Editing a minibinder against a GNAT family N-acetyltransferase

We begin with a minibinder of 74 residues that lays its first strand alongside a strand of its target, a GNAT family N-acetyltransferase, and rests several side chains against a neighbouring target helix. Every structure and every change in binding here comes from a computational model, and none is measured.

Here is the target: MSDAAVPSWTIAAEPVDAPVARALFRAYYTEVADRYYTLHEGRRATPEEIGRGVAEYTGEGLRPPRGVLLVARHGGEPAGCAGARLLDARTAELKQVFVRPGKRGLGIASGLLRAAEAAAVRLGAERIRLDTRLDLTEAIALYRRRGYVEIAPYHFGDPYAEIFFEKRLAPPQRELPAPQQELTTPQQRLTPPQQGAGAGGDGAEAAVTW

And here is the starting design: MAEEIIKNLQKLIKYPENAGVILLEPKDNIETILLPGKGSVTEEEIREKLKDFEILSIVKDEEGFYEITLKKVQ

Folding the sequences together gives this model.
């Protein structure tokens, strides 16, 4: 007998280079680009403009051992994503937070944040950071409700990174972790790279509404 | 095993705004699941739906999620 009285969502890690990840990144980028062109030019982005922007937007770093991409599914359909990656041994960055418009209001965004925070702790992080645009008022309200506080910028040069947040993360409660041998991952740099902090697809992001 | 865990826990979900299950990557042969604790879901209900698995812990975190750890079947 089926007990599915209420459609439910699930969240789990999926490969950043899987077709579902690329589709979600494209959906996110299309929404941001369409907002820009609608505001500034009274039109939607063209498929070519979207394709160029998305081609440079691969979710770099959102893979083991220093990162993860989390995918939400609702009724079996991809519904959203969030990524987490280490900036350094104790600091993670939240990236690529997106929920499809038809899947909003179901608790998925909160679930993705909780899952990304748990993943960051398991990567060794003691805090998680993000940047966002000031006009994303619903997202800002969500971050604040979930204990994020505004901080000074931790990277520079991205005009779409207008406000920065940080949350201190609690360690896991279930048991003392076994000594995990965490190898130092190769460091690219301690400041966020442009590909993830709202900067992915910068050329196309420059063409999108803020 | 993970699909059975999720399916059993989804039977507890009664509210659309918290109707989900988070499955973290397994670690050290431990499965870790986060389940929203909003509404009337209780630890006893979780234990009943997972009675066929080896439950290591159930703890409610400061954000209102149950964190459930199970021994992974090898």
């Amino acid at each position: 007998m089926s007990d599915a009285a209420v459609p439910s969502w699930t969240i789990a890690a999926e490969p950043v280079d899987a077709p579902v990840a690329r589709a979600l990144f494209r959906a996110y980028y299309t929404e941001v680009a369409d907002r820009y062109y609608t505001l500034h030019e009274g039109r939607r982005a063209t498929p070519e403009e979207i394709g160029r922007g998305v081609a440079e937007y691969t979710g770099e770093g959102l893979r083991p051992p220093r990162g993860v991409l989390l995918v939400a599914r609702h009724g079996g359909e991809p519904a959203g994503c969030a990524g987490a990656r280490l900036l350094d041994a104790r600091t993670a960055e939240l990236k690529q937070v997106f929920v499809r418009p038809g899947k909003r209001g179901l608790g998925i965004a909160s679930g993705l944040l909780r899952a990304a925070e748990a993943a960051a702790v398991r990567l060794g992080a003691e805090r998680i950071r993000l940047d966002t645009r000031l006009d994303l008022t619903e997202a800002i309200a969500l971050y604040r409700r979930r204990g994020y506080v505004e901080i000074a910028p931790y990277h520079f040069g991205d005009p779409y990174a207008e406000i920065f947040f940080e949350k201190r993360l609690a360690p896991p409660q279930r048991e003392l972790p076994a000594p995990q041998q965490e190898l130092t991952t190769p460091q690219q740099r301690l400041t966020p790279p442009q590909q993830g902090a709202g900067a992915g697809g910068d050329g196309a992001e420059a063409a999108v509404t803020w | 095993m993970a699909e059975e865990i999720i399916k059993n826990l989804q039977k507890l979900i009664k509210y659309p705004e918290n109707a989900g299950v988070i499955l973290l990557e397994p670690k050290d042969n431990i499965e870790t699941i986060l389940l929203p604790g909003k509404g009337s879901v209780t630890e006893e209900e979780i234990r009943e739906k997972l009675k066929d698995f080896e439950i290591l812990s159930i703890v409610k975190d400061e954000e209102g999620f149950y964190e459930i750890t199970l021994k992974k079947v090898q």

Binder residues A19, V21 and L23 pair through backbone hydrogen bonds with the target strand at W9 and I11. The binder's I22 sits between that strand and the helix carrying target R114 and A115, while its L24 meets A118 and R122 farther along. Binder L34, D61 and F65 gather around R114. Each step edits the baseline, meaning the best design so far.

1. We start with Y15N, in a binder loop. Benchmarked against the baseline, it ranks about equally for predicted binding. The tyrosine only grazes target V6 and the asparagine makes no lasting contact, so the ring seems to contribute little. We keep Y15.

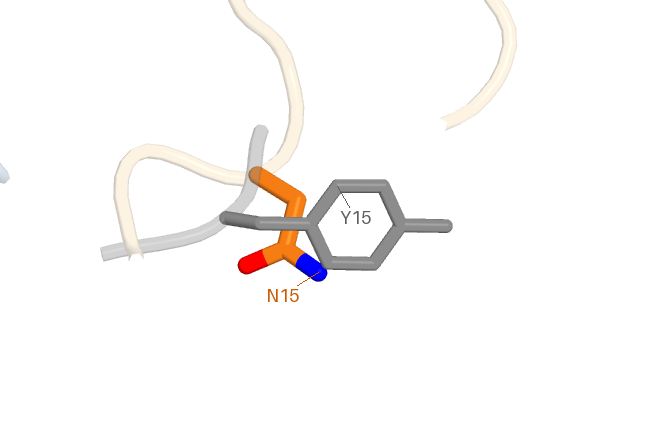
Y15N, with no target residue near enough to draw; close-ups show the old side chain in gray, the new in orange and target residues in blue. In every panel, a dashed line is a polar contact in that particular model; a bond that most other predictions lack is treated as absent in the text.

2. T69D, on the fourth strand, is predicted to leave us with about as good a binder. Neither threonine nor aspartate engages the target, so the new charge has no steady partner there. The baseline stands.

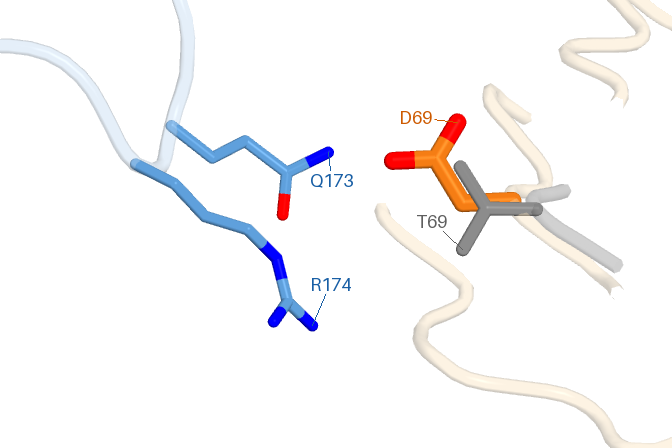
T69D, with target Q173 and R174.

3. Now F65N, on the same strand. Per the model, it probably enhances recognition of the target. Both side chains lie against target R114, and a polar amide may suit this charged neighbourhood better than a phenyl ring. Contacts also rearrange farther off: binder I13 and P16 settle against target S8, Q10 moves its hydrogen bond to the S8 backbone, and A19 loses its contacts with S8 and W9. The gain may therefore not be purely local. We carry F65N forward.

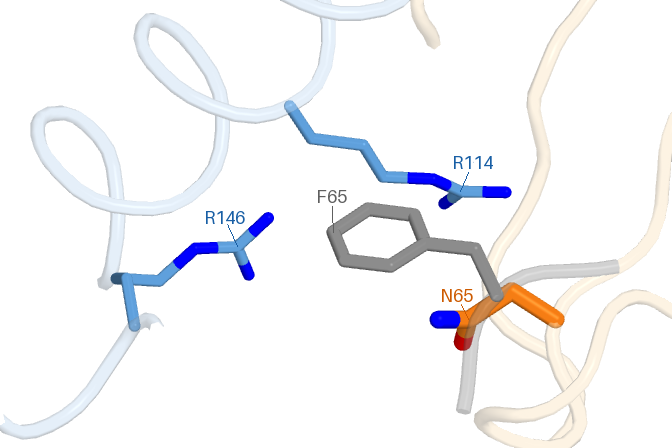
F65N, with target R114 and R146.

4. Next is L35D, on the second strand, which ranks higher than the baseline for computed binding. Leucine only brushes target R114, whereas aspartate forms a salt bridge with it and also touches target W9. Giving that arginine an opposite charge is the likely benefit. Elsewhere, binder N18 reaches target L106, and Q10 and P16 regain their earlier contacts with S8 and V6, while binder E25 lets go of A13 and R122, and L34 of R114. L35D joins F65N in the baseline.

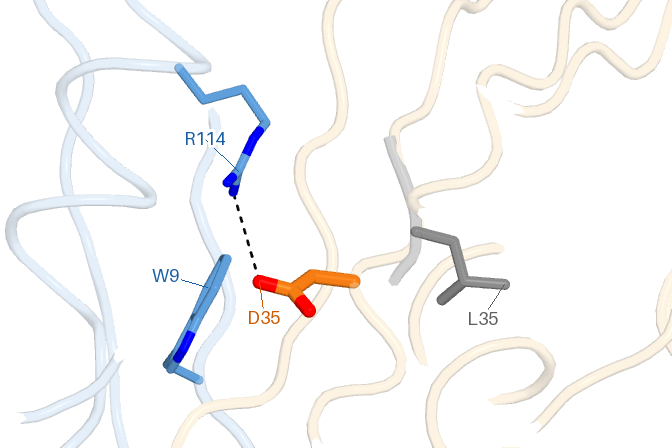
L35D, with target W9 and R114 and the old binder laid onto the new pose.

5. A19P, just before the first strand, leaves a far weaker binder in the prediction. In this baseline, A19 hydrogen bonds to target W9 through its backbone, and proline keeps those bonds. The losses lie elsewhere: binder I6 leaves target T10, and I13 and P16 leave S8. Perhaps the rigid ring bends the loop enough to displace them. We keep alanine.

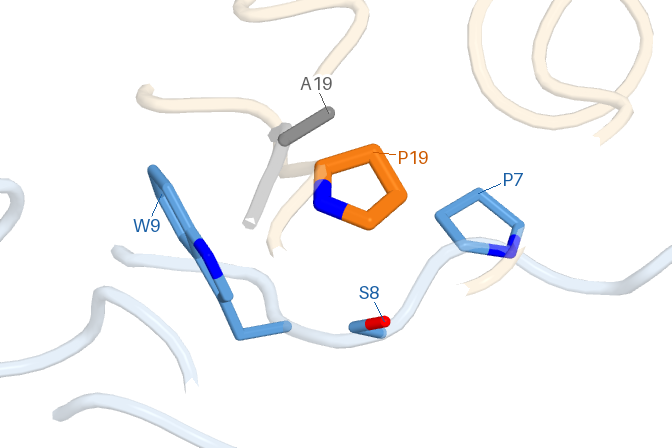
A19P, with target P7, S8 and W9.

6. Per the model, S40K probably leaves recognition intact. This loop position stays clear of the target with either serine or lysine, so the added length and charge have little to act on. We do not adopt it.

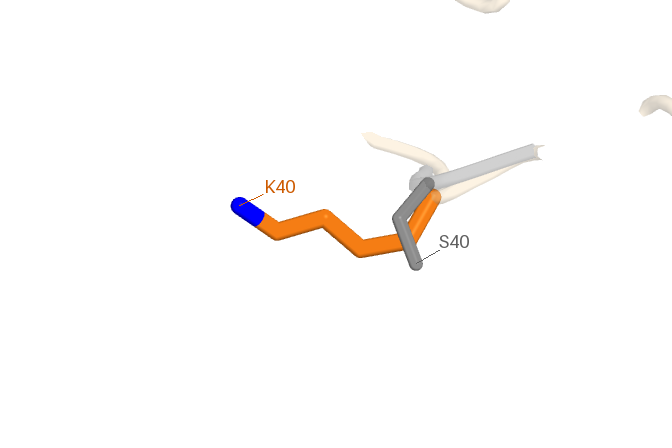
S40K, with no target residue close enough to draw.

7. Now G20M, on the first strand. Against the baseline, it ranks far lower for predicted binding. Glycine only skims target S8 and W9, while methionine reaches W9, G111 and R114. But the binder shifts, its N18 loses target L106 and G107, and its A19 loses a hydrogen bond to W9. Making room for the side chain apparently costs more than its new contacts return. Glycine stays.

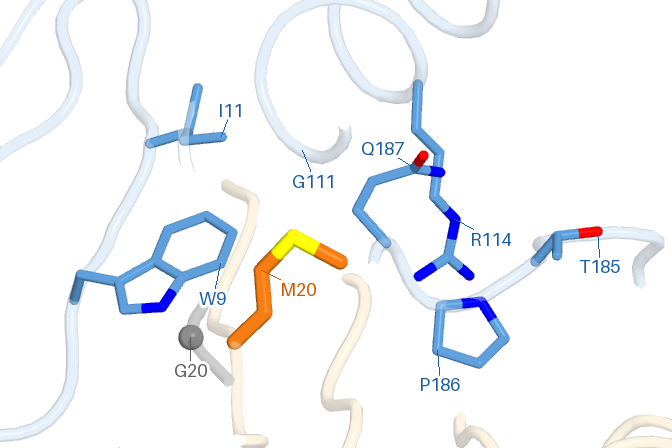
G20M, with target residues including W9, I11, G111 and R114.

8. L24F, farther along that strand, is expected to give about an equally good binder. Leucine rests on target A118 and A119, and the larger ring adds A115 and R122, while binder I33 loses touch with R114. This patch of helix seems to accept either hydrophobic side chain without rewarding extra bulk. We keep leucine.

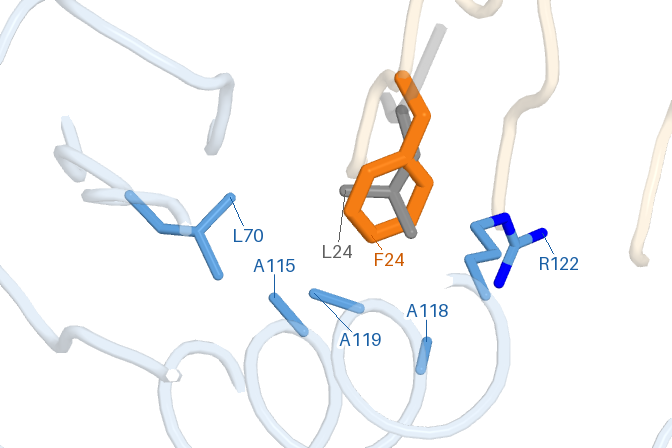
L24F, with target L70, A115, A118, A119 and R122.

9. N65Q, according to the model, probably preserves recognition. The longer amide hydrogen bonds to target R114, where asparagine simply lies against it, but binder E63 loses its salt bridge to that arginine. The two changes may cancel, and N65 stays.

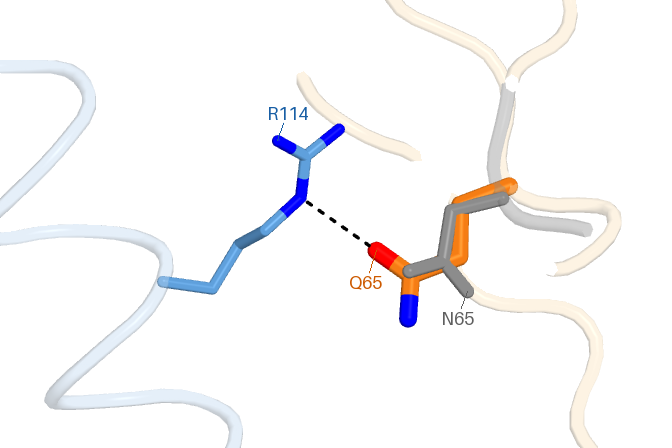
N65Q, with target R114.

10. At the same position, N65R ranks about level with the baseline for computed binding. Arginine still lies against target R114, despite bringing like charges together. So asparagine, glutamine and arginine fare alike, which suggests that polarity matters more here than a particular bond or size. The baseline is unchanged.

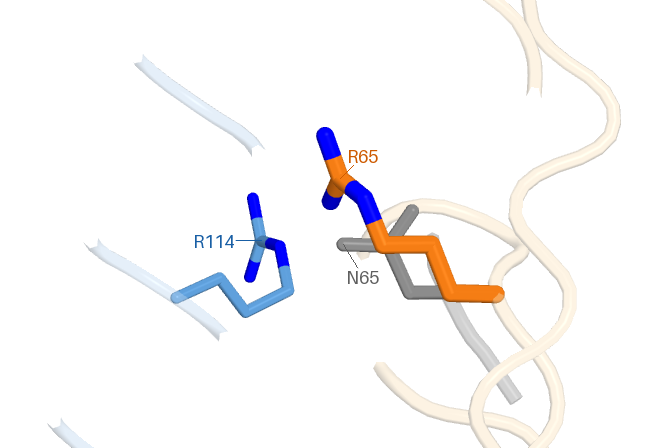
N65R, with target R114.

11. I13A, in the loop after the first helix, leaves a much weaker binder as modelled. Isoleucine leans on target S8, and alanine falls short. The binder repositions, its P16 comes away from target V6 and S8, and its N18 loses the hydrogen bond to the G107 backbone. The larger side chain plausibly braces this whole loop, and we retain it.

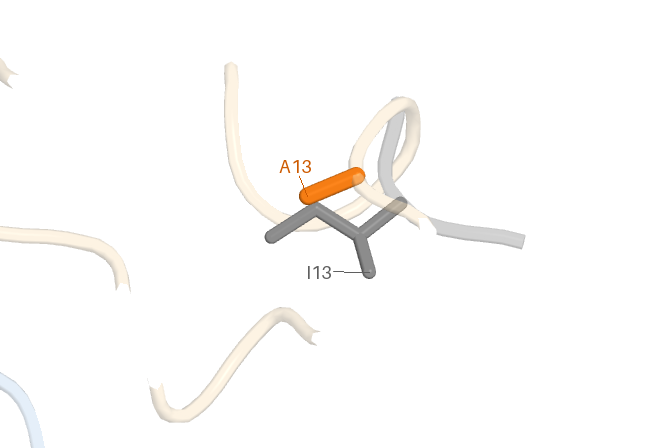
I13A, with the old binder laid onto the new pose and no target residue near enough to draw.

12. Next door is K14Y. Per the model, it probably impairs recognition severely. Lysine has no persistent contact with the target, yet the tyrosine variant cannot be placed reliably. The contacts do not explain this result. We keep K14.

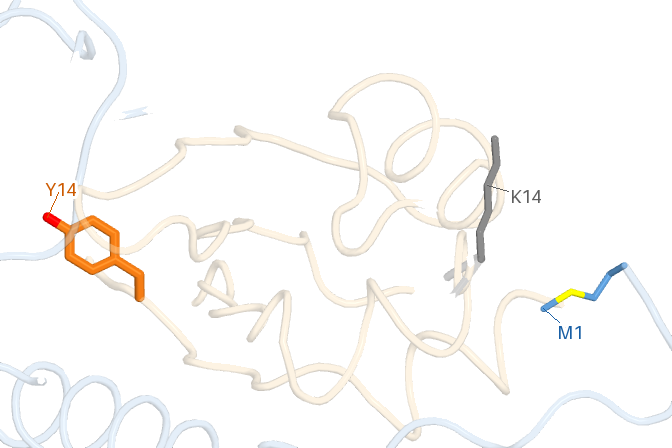
K14Y, laid onto the earlier design's pose, with target M1.

13. K60I, on the third strand, ranks far below the baseline for predicted binding. This lysine has no regular target partner either, and the variant's placement is uncertain. An effect on the binder's own fold is conceivable, but the contacts offer no answer. K60 stays.

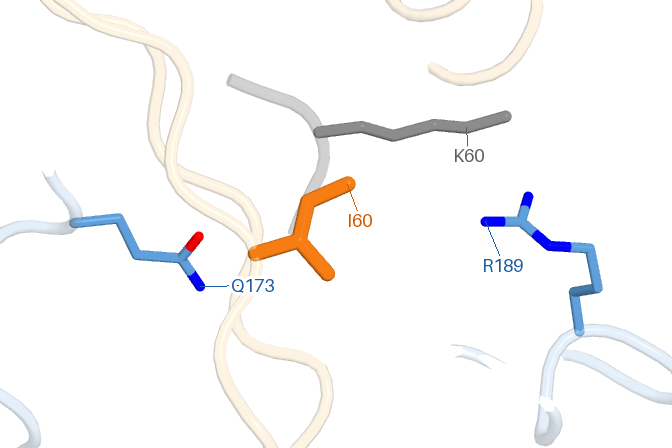
K60I, laid onto the earlier design's pose, with target Q173 and R189.

14. E62D is computed to leave the binder about as good as before. It shortens a loop side chain while keeping its charge, and neither version holds on to the target. We stay with glutamate.

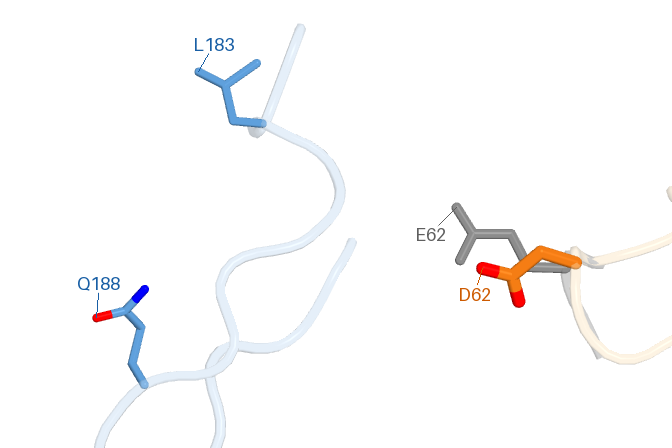
E62D, with target L183 and Q188.

15. Back on the first strand, the model says G20V probably does great harm to recognition. Where glycine fits lightly beside target S8 and W9, valine yields no trustworthy arrangement of the complex. Its branching close to the backbone may crowd the paired strands. We keep glycine.

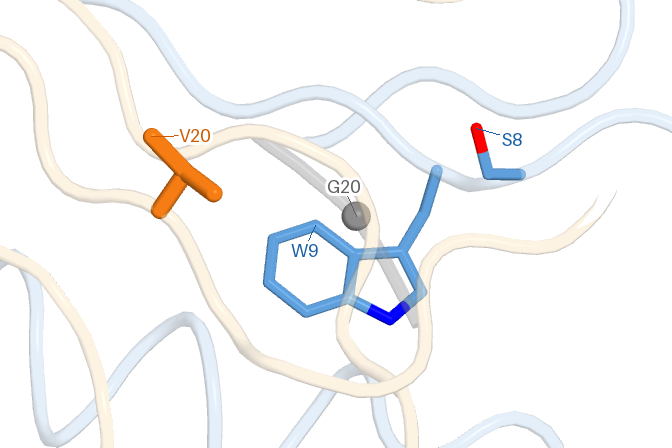
G20V, laid onto the earlier design's pose, with target S8 and W9.

16. E63D, in a loop, ranks about equally with the baseline for modelled binding. Glutamate forms salt bridges to target R114 and R146, and the shorter aspartate keeps only the one to R114. The link to R146 thus appears dispensable, though E63 remains in the baseline.

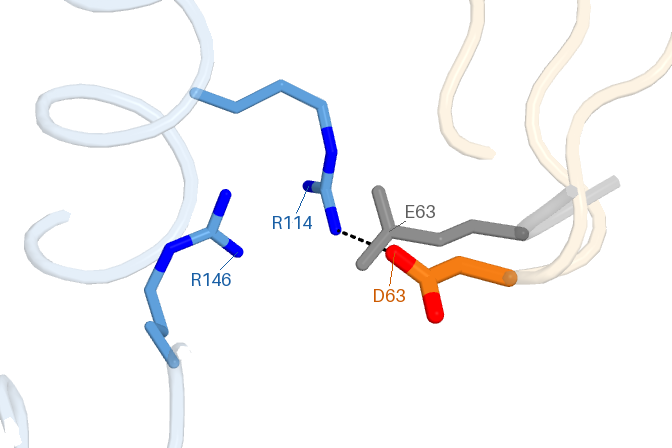
E63D, with target R114 and R146.

17. G20Y is predicted to leave a far weaker binder. With a bulky ring replacing glycine beside target S8 and W9, the model finds no dependable way to seat it. Flexible, branched and aromatic side chains all fare badly here, which points to a lack of room. Glycine stays.

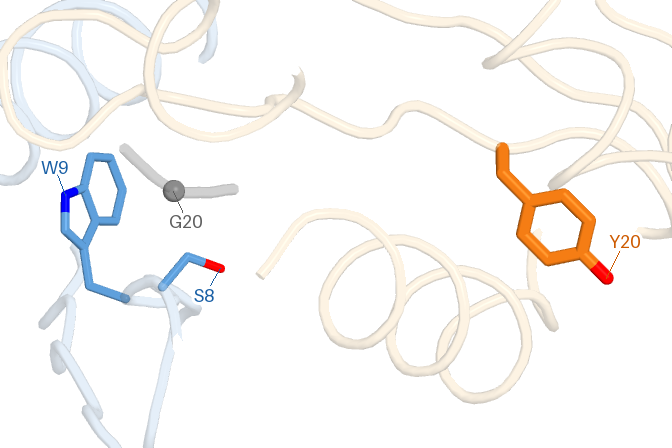
G20Y, laid onto the earlier design's pose, with target S8 and W9.

The best design overall is therefore F65N+L35D. It ranks far above the start for predicted binding, and its interface is modelled with confidence.

Here is its sequence: MAEEIIKNLQKLIKYPENAGVILLEPKDNIETILDPGKGSVTEEEIREKLKDFEILSIVKDEEGNYEITLKKVQ

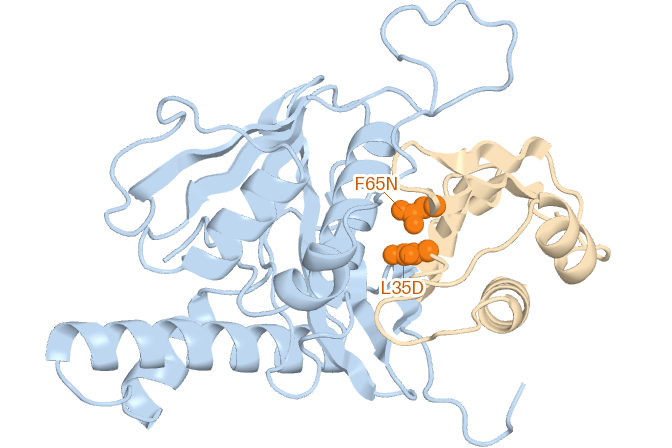
The whole final complex, with the target in pale blue, the binder in pale orange and the side chains that differ from the start as orange spheres.

So what does this target want? The predictions favor a binder whose backbone, at A19, V21 and L23, pairs with target W9 and I11, with glycine at binder position 20. Hydrophobic side chains at 22 and 24 cover the target helix, and leucine or phenylalanine serves at 24. Around target R114, they favor aspartate at binder position 35 and a polar residue at 65, with either acid at 63. They also favor keeping I13 and the loop through P16 and N18 seated against the target. What they warn against is bulk at 20, proline at 19, trimming I13 to alanine, and the edits K14Y and K60I, which show that a position without steady target contacts is not always free to change.